# Interface edits in a minibinder against a phage portal protein

Target sequence, from a phage portal protein of unclassified Candidatus Arthromitus: MEYKKLKLEDLINKAGEKKGDKYVEIYIKRLDATIKAKEPDNTLILESIDILKENAHESDLHLVYNSIIEPNIKDSTLHEAYNVSRPLEILDEIFSLGEISNIAKTLLKNSGYEDNSVKLVEDIKN

Starting minibinder, 89 residues: SDEELFEILERLIERLDEVLDRLLEAIERGGSEEEYRNYERAIPYTLERFFIFFEKLVEKGADEERLRYLFEELMEAIEDFEEAYEEIR

Here is the predicted structure of the unmutated complex.
């Protein structure tokens, strides 16, 4: 396998590129469709963990609700159509309990901690 | 960052301890079925999250001594709960 060597001009060409939000698409088998979510940041993850002492499902709702970008589940027309009074409850109307749990787990596993974004080029023991 | 991931692991251990303590209290008090289900579900949920982030640190080759310490703390929390549960059963 050949690796391109990173050059100074490559870095200069990337100047101004934002370390912005990262997105993931998650396939929902029952719906045969994907949703688009923002990878949760550390603050959101810690908030969801703090909610755990109250309720595991509420922890998932908080994480997922604040991560989904498409469809726009925060749309008030959608909430009115499902007659929900508490915004987070829209997730319970759209997704099953297991789906919400799996979406949350998927978000955490594919978060932007870049665990596989870098590798040692030198072999350890080949 | 590695420190952010370690912070998450530490927070998860704290939450596990709290969930386990609340489950023991509910058992002793005779809590509702819904209360029992809530805490019993939270345990495997917390463990899954712990190992998601733990494996990320292992793959990055992070501080092995600190990882072992945190894993031992996790196991201790579970063992303490199991001992306490057996005493009240």
């Amino acid at each position: 396998m050949e690796y391109k060597k990173l050059k100074l001009e490559d870095l200069i060409n990337k100047a101004g590129e934002k370390k912005g939000d990262k997105y993931v698409e998650i396939y929902i088998k029952r719906l045969d469709a994907t949703i688009k979510a923002k990878e949760p940041d550390n603050t959101l993850i810690l908030e969801s963990i703090d909610i755990l002492k109250e309720n595991a499902h509420e922890s998932d709702l908080h994480l997922v609700y604040n991560s989904i970008i498409e469809p726009n589940i925060k749309d008030s027309t959608l909430h009115e159509a499902y007659n929900v009074s508490r915004p987070l409850e829209i997730l319970d109307e759209i997704f099953s309990l297991g789906e919400i749990s799996n979406i949350a787990k998927t978000l955490l596993k594919n978060s932007g901690y870049e665990d596989n974004s870098v590798k040692l080029v030198e072999d350890i023991k080949n | 960052s590695d420190e952010e991931l370690f912070e998450i692991l530490e927070r998860l251990i704290e939450r596990l301890d709290e969930v386990l303590d609340r489950l023991l209290e509910a058992i002793e008090r005779g809590g509702s079925e819904e209360e029992y289900r809530n805490y019993e579900r939270a345990i495997p949920y917390t463990l899954e999250r712990f190992f998601i982030f733990f494996e990320k640190l292992v793959e990055k080759g992070a501080d092995e001594e600190r990882l072992r310490y945190l894993f031992e703390e996790l196991m201790e929390a579970i063992e303490d709960f199991e001992e306490a549960y057996e005493e009240i059963r």

The site was largely helical and spanned two stretches of the target, N42 to D60 and S101 to Y113. It combined hydrophobic target residues (I45, L46, I49, L52, L108) with charged ones (D50, K53, E54, D60, K105, K109). Binder helix 1 lay mainly along the first stretch, and helix 2 reached both.

All structures and effects on binding were computed, not measured. Each candidate was made from, and compared with, the working design, meaning the best design up to that point.

## R22Q and E48L

Binder R22, in helix 1, lay against target K53 and hydrogen-bonded to its backbone, while binder E48, in helix 2, formed a salt bridge with target K105. Together, R22Q and E48L left predicted binding about unchanged and were not kept. Q22 made no lasting contact and L48 only grazed target K105, although binder E18 now met target K53. Neither original polar interaction appeared essential.

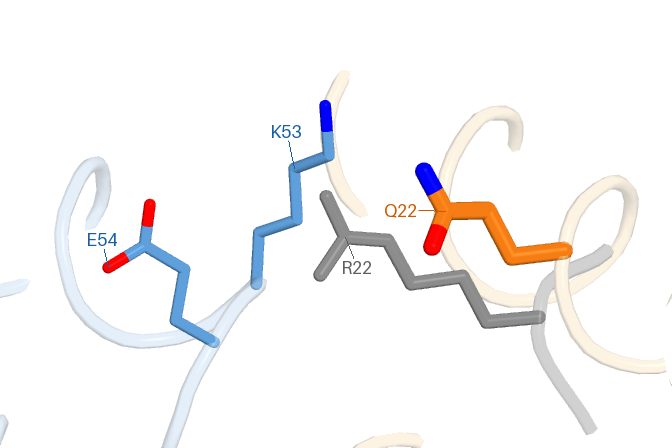
R22Q beside target K53 and E54, with the old side chain in gray, the new one in orange and target residues in blue. Here and below, any dashes link polar atoms that lie close in one sampled model; the text counts only contacts that most of the models share.

## I52D

Binder I52, in helix 2, rested on target L108 and K109. The I52D candidate was predicted to bind far more loosely than the working design and was discarded. It could not be placed reliably on the target, probably because aspartate removed hydrophobic packing and put a charge against a leucine.

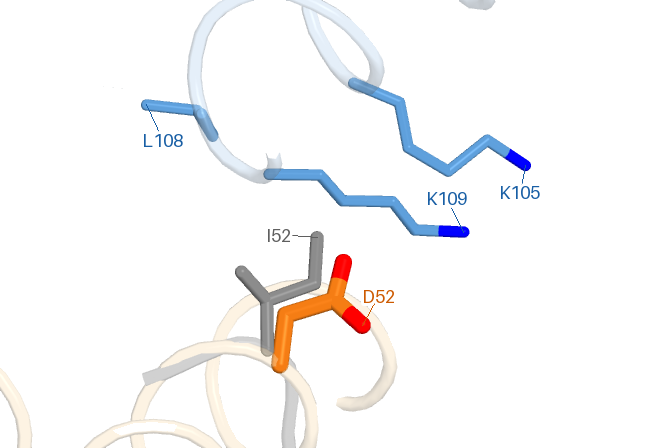
I52D overlaid on the earlier design's pose, with target K105, L108 and K109.

## L12R and Y45H

Binder L12 (helix 1) touched target I49. Binder Y45 (helix 2) contacted target L52, A56 and D60, hydrogen-bonding to the last. Relative to the working design, L12R with Y45H made a much poorer predicted binder, which was dropped. No dependable binding mode emerged. Arginine against hydrophobic target I49 was a plausible cause, but the edits were not separated.

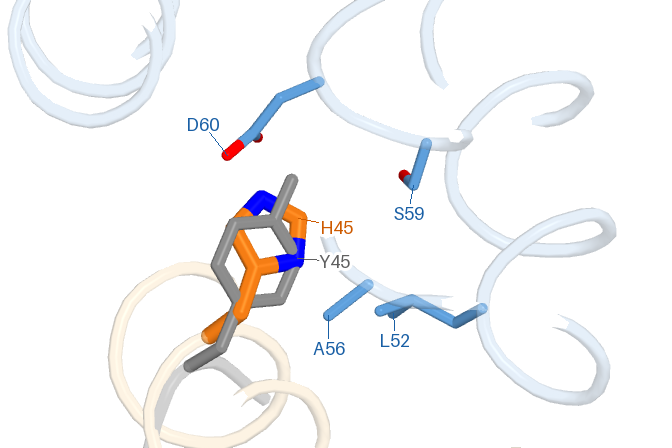
Y45H overlaid on the earlier design's pose, with target L52, A56, S59 and D60.

## K56A

Binder K56, in helix 2, donated a hydrogen bond to the backbone of target K109. K56A diminished predicted binding and was not retained. The candidate's placement was uncertain. Alanine has no side-chain donor, so the edit may have released an anchor at this end of the interface.

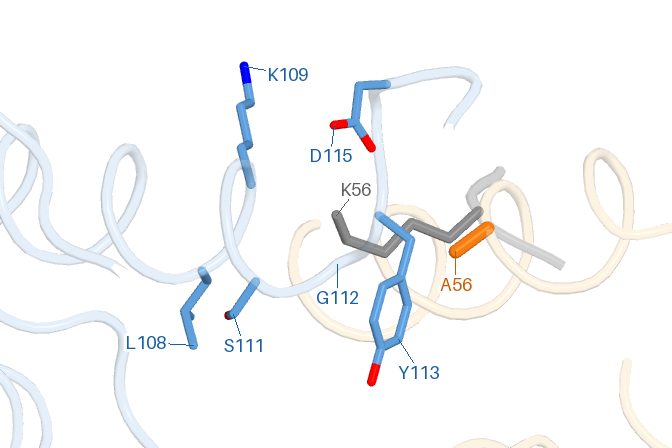
K56A near target L108, K109, S111, G112 and Y113.

## N38R and R41T

In helix 2, binder N38 touched target N55 and hydrogen-bonded to the backbone of target E54, whereas binder R41 had no stable contact. N38R with R41T strengthened predicted binding, and this candidate became the working design. R38 lay against target E54, T41 brushed target A56, and binder R22 gained a salt bridge to target E54. Gathering positive charge around that glutamate may have helped, though neither edit could be credited alone.

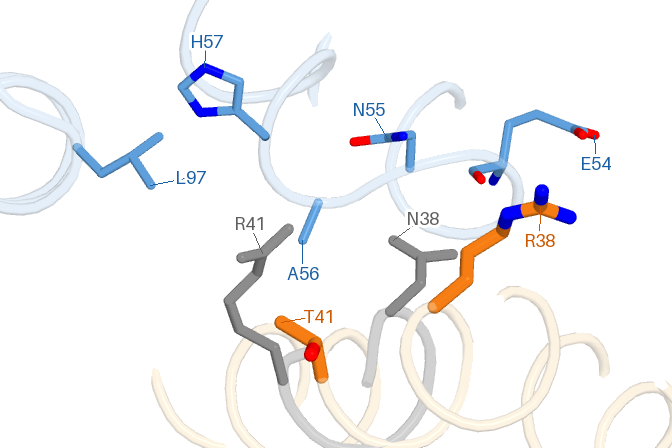
N38R and R41T with target E54, N55, A56, H57 and L97.

## E18D and F53R

Binder E18 (helix 1) formed a salt bridge with target K53, and binder F53 (helix 2) covered target I45 and L108. With E18D and F53R, modelled binding was far looser than in the working design, and both edits were rejected. No reliable complex was obtained. Burying arginine between hydrophobic residues was the likelier cost, although the shorter acid could have contributed.

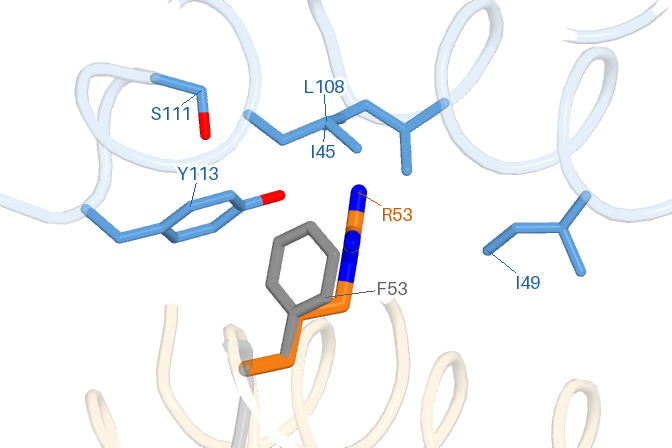
F53R overlaid on the earlier design's pose, with target I45, I49, L108 and Y113.

## K56A

In the current working design, binder K56 leaned on target K109 and Y113 while keeping its backbone hydrogen bond. K56A again made a poorer predicted binder and was set aside. A56 touched target G112 and Y113, and binder R15 lost its packing against target D50. Small nonpolar contacts apparently could not replace the lysine's reach and hydrogen bond.

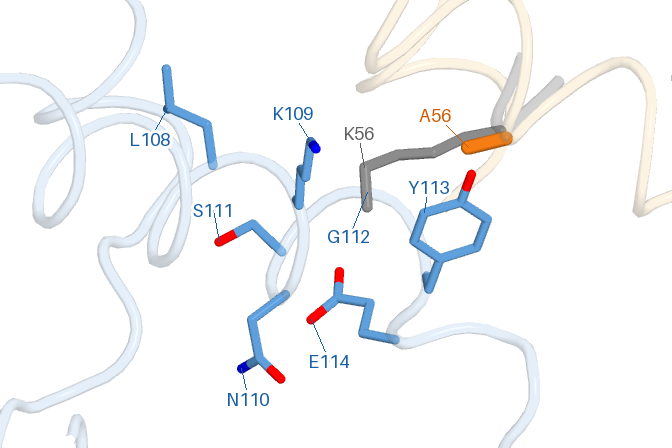
K56A beside the target segment from L108 to E114.

## L12I and Y45S

Binder L12 sat on target I49, while binder Y45 contacted target L52, A56 and D60 and hydrogen-bonded to target D60 and S101. Judged against the working design, L12I with Y45S conferred essentially no change in predicted binding, and neither was adopted. I12 still met target I49, but S45 only skimmed target L52 and A56. Binder R49 gained packing against target L52 and hydrogen bonds to target S48 and S59, perhaps offsetting the missing ring.

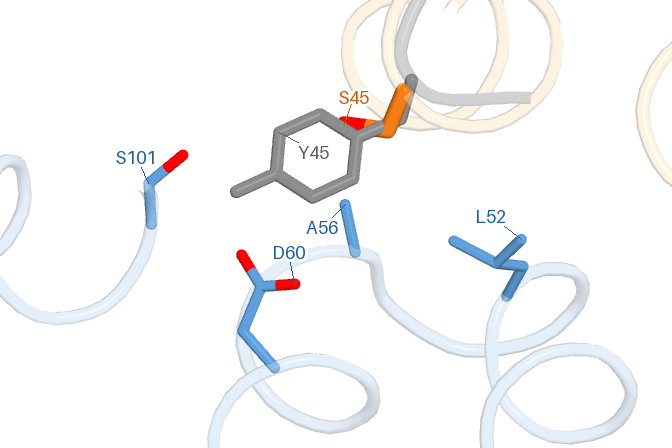
Y45S with target L52, A56, D60 and S101.

## E48N and R49Y

Binder E48 and R49, neighbours in helix 2, formed salt bridges with target K105 and D60, respectively, and R49 also touched target L108. E48N with R49Y weakened predicted binding and was not carried forward. N48 had no persistent partner, and Y49 settled against target I49, L52 and L108. The added hydrophobic contact seemingly did not repay the lost charge pairing.

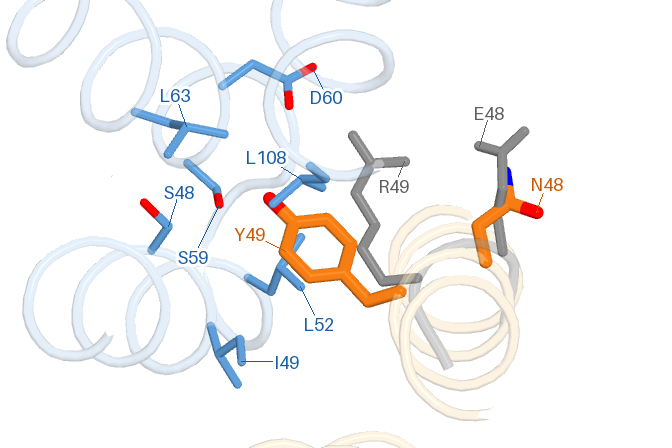
R49Y and E48N with target S48, I49, L52, D60 and L108.

## I52V and K56R

Binder I52 contacted target L108 and K109, and binder K56 touched target K109 and Y113, hydrogen-bonding to the former's backbone. The candidate carrying I52V and K56R was computed to be a far looser binder than the working design and was dropped. Its position on the target was unresolved. Though conservative, both edits faced the same target helix end and may have jointly spoiled the fit.

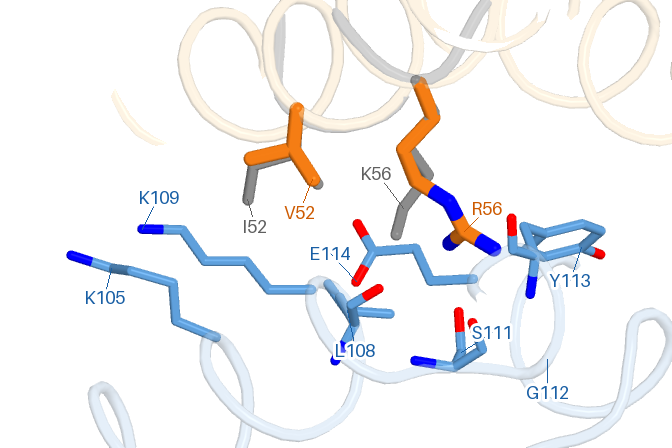
K56R and I52V overlaid on the earlier design's pose, with target K105, L108, K109 and Y113.

## E4M and R38H

Binder E4, early in helix 1, touched target N42, and binder R38 lay on target E54. E4M with R38H made the predicted binder poorer, so the working design stood. M4 still met target N42, while H38 contacted target E54 and N55 and hydrogen-bonded to the former's backbone. Binder E7 lost target L46. These contacts did not clearly explain the decline, although less positive charge near target E54 may have mattered.

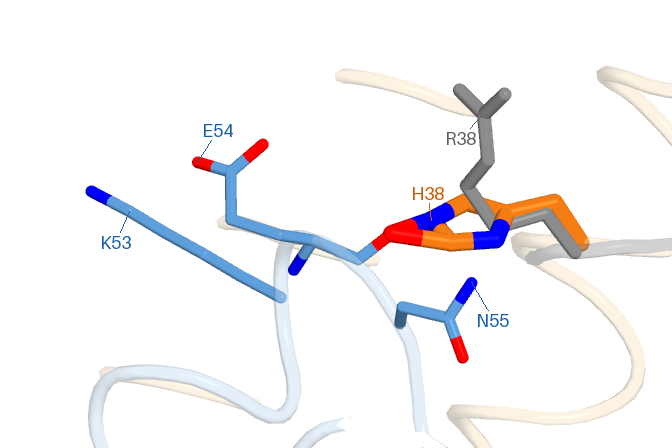
R38H with target K53, E54 and N55.

## K56R

Binder K56, which bonded to the backbone of target K109 and touched target Y113, was changed to arginine alone. K56R conferred diminished binding in the prediction and was rejected. R56 bonded instead to the backbone of target L108 and lost the lysine's packing. Positive charge thus appeared insufficient, and the broad guanidinium group probably fitted less well than lysine's compact amine.

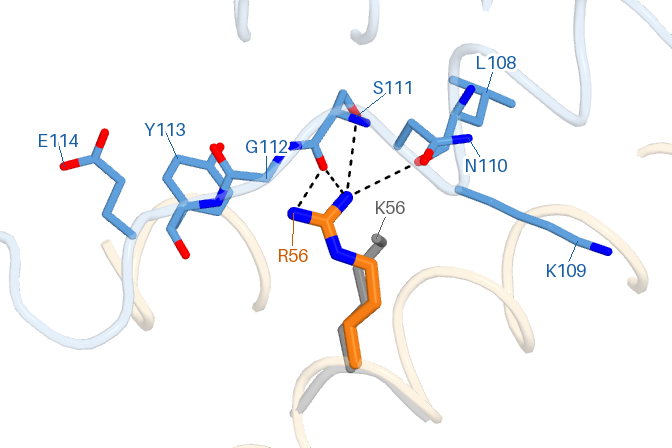
K56R beside the target segment from L108 to E114.

## E7D

Binder E7, in helix 1, rested against target L46. E7D weakened predicted binding and was not kept. D7, one methylene shorter, made no sustained contact. Reduced reach was at most a partial explanation, since the same contact had also disappeared in the earlier candidates with unchanged predicted binding.

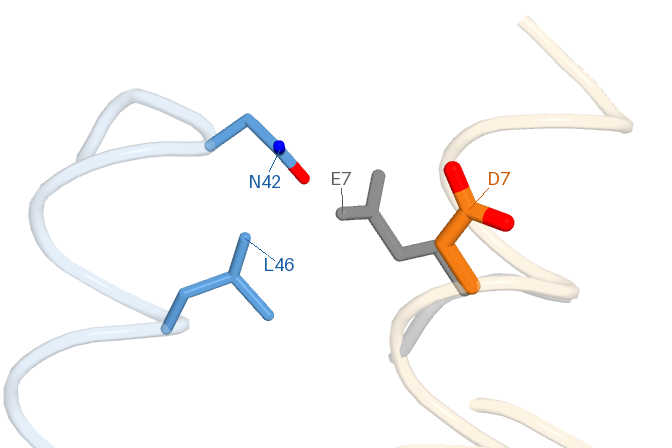
E7D with target N42 and L46.

## E7N and K56L

Binder E7 touched target L46, and binder K56 engaged target K109 and Y113. E7N with K56L gave a far looser predicted binder than the working design, and both were discarded. The complex could not be modelled with confidence. Shortening one side chain and removing the other's hydrogen-bond donor may have compounded the losses seen earlier at these positions.

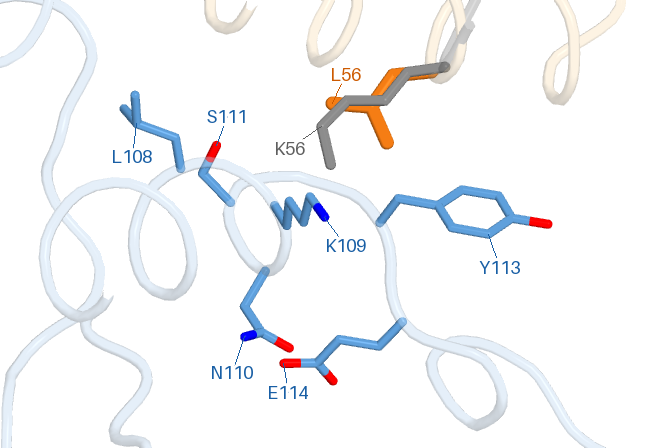
K56L with target L108, K109, N110, S111 and Y113.

## E4R and E7W

Binder E4 and E7, a helical turn apart, contacted target N42 and L46, respectively. Relative to the working design, E4R with E7W made a poorer modelled binder and was not adopted. R4 scarcely reached target N42, while W7 kept contact with target L46. Binder I8, R11 and F53 lost packing against target I45, I49 and L108, respectively, suggesting that the bulkier pair shifted the binder on the hydrophobic surface.

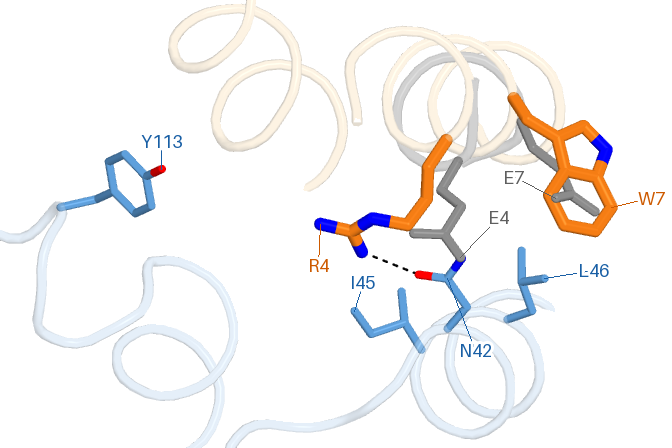
E4R and E7W with target N42, I45, L46 and Y113.

## R15G and F53M

Binder R15, in helix 1, contacted target I49, D50 and K53, pairing with the aspartate but lying near the lysine's like charge. Binder F53 covered target I45 and L108. R15G with F53M conferred no appreciable change in predicted binding, and the working design remained. M53 preserved both hydrophobic contacts, whereas G15 hardly touched target K53. Relief of repulsion may have balanced the lost salt bridge and packing.

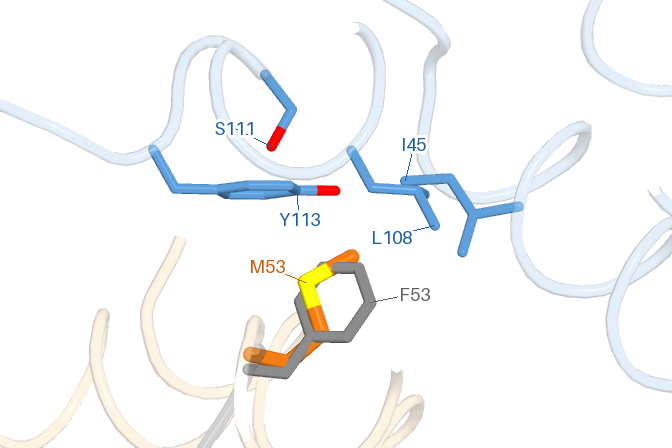
F53M with target I45, L108, S111 and Y113.

## E7Q and Y45H

Binder E7 lay on target L46, and binder Y45 contacted target L52, A56 and D60, with hydrogen bonds to target D60 and S101. E7Q with Y45H strengthened predicted binding, and both entered the working design. Q7 hydrogen-bonded to target N42, while H45 retained target L52, A56 and the bond to D60. Binder R49 gained contacts with target S48, L52 and S59, as it had alongside Y45S, so a smaller neighbour may have given it room. The edits' shares were unresolved, but the result pointed toward L12R as the liability in the earlier Y45H candidate.

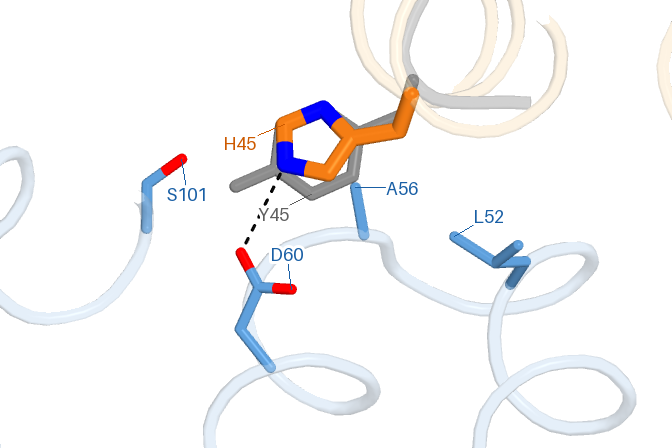
Y45H with target L52, A56, D60 and S101.

## R15V

Binder R15 still touched target I49, formed a salt bridge with target D50 and sat close to the positive charge of target K53. The R15V candidate was predicted to bind far more tightly than the working design and replaced it. V15 nestled against target I49 and K53. Binder E18 exchanged its salt bridge with target K53 for packing, binder R22 no longer held its charge near that lysine, and binder K56 gained a hydrogen bond to the backbone of target S111. Valine probably eased the crowding of positive charges while supplying nonpolar contact that glycine could not.

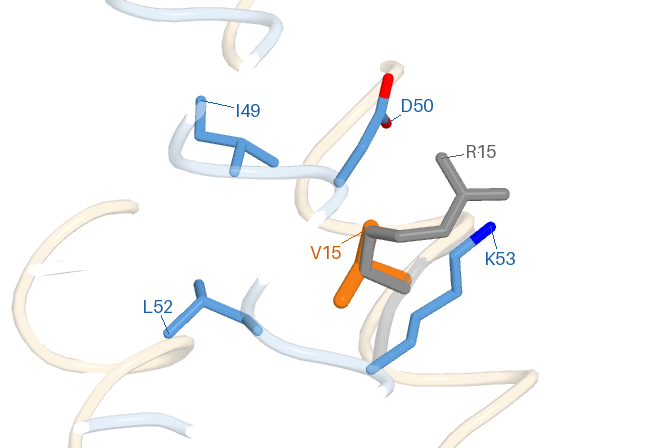
R15V with target I49, D50, L52 and K53.

## V15Y and R49Q

Binder V15 contacted target I49 and K53. Binder R49 paired with target D60, hydrogen-bonded to target S48 and S59, and lay across target L52 and L108. V15Y with R49Q made a much poorer predicted binder than the working design and was rejected. No trustworthy pose resulted. Tyrosine may have been too bulky, and glutamine could not form the salt bridge, but neither effect was isolated.

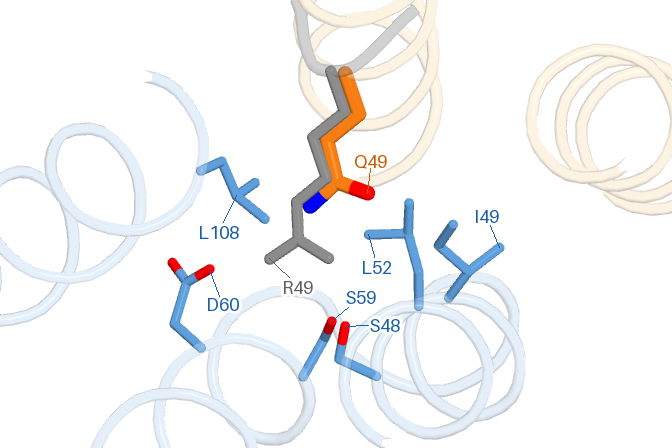
R49Q with target S48, L52, S59, D60 and L108.

## The final design and what the target favored

The best design overall carried E7Q, R15V, N38R, R41T and Y45H, and was predicted to bind far better than the starting design, with a confidently modelled interface.

Final sequence: SDEELFQILERLIEVLDEVLDRLLEAIERGGSEEEYRRYETAIPHTLERFFIFFEKLVEKGADEERLRYLFEELMEAIEDFEEAYEEIR

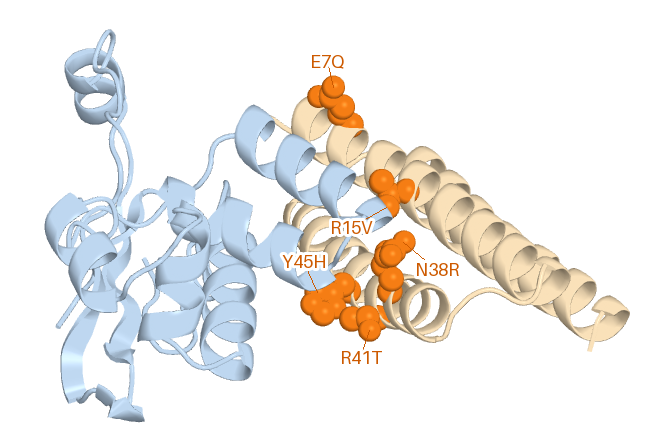
The whole final complex, with the target in pale blue, the binder in pale orange and side chains that differ from the start as orange spheres.

The predictions favored a hydrophobic centre, with binder I8, L12, V15, I52 and F53 covering target I45, I49 and L108. The clearest single gain came from a small nonpolar side chain at binder position 15, even at the price of a salt bridge. Isoleucine at binder position 12 and methionine at 53 were tolerated within paired edits.

Around that centre, the predictions favored lysine specifically at binder position 56, bonding to the target backbone near K109, and arginine at binder position 49, engaging target D60, S48 and S59. The evidence for that arginine came only from paired edits. So did the support for binder Q7 beside target N42, binder H45 beside target D60, and binder R38, accompanied by T41, beside target E54.

The predictions disfavored aspartate at binder positions 7 and 52 and every replacement tried for binder K56. They also disfavored pairs that put arginine at binder position 12 or 53, removed binder R49, or enlarged binder positions 4 and 7 together. Overall, they favored nonpolar side chains on the target's hydrophobic surface, well-fitted polar groups around it, and less positive charge crowding target K53.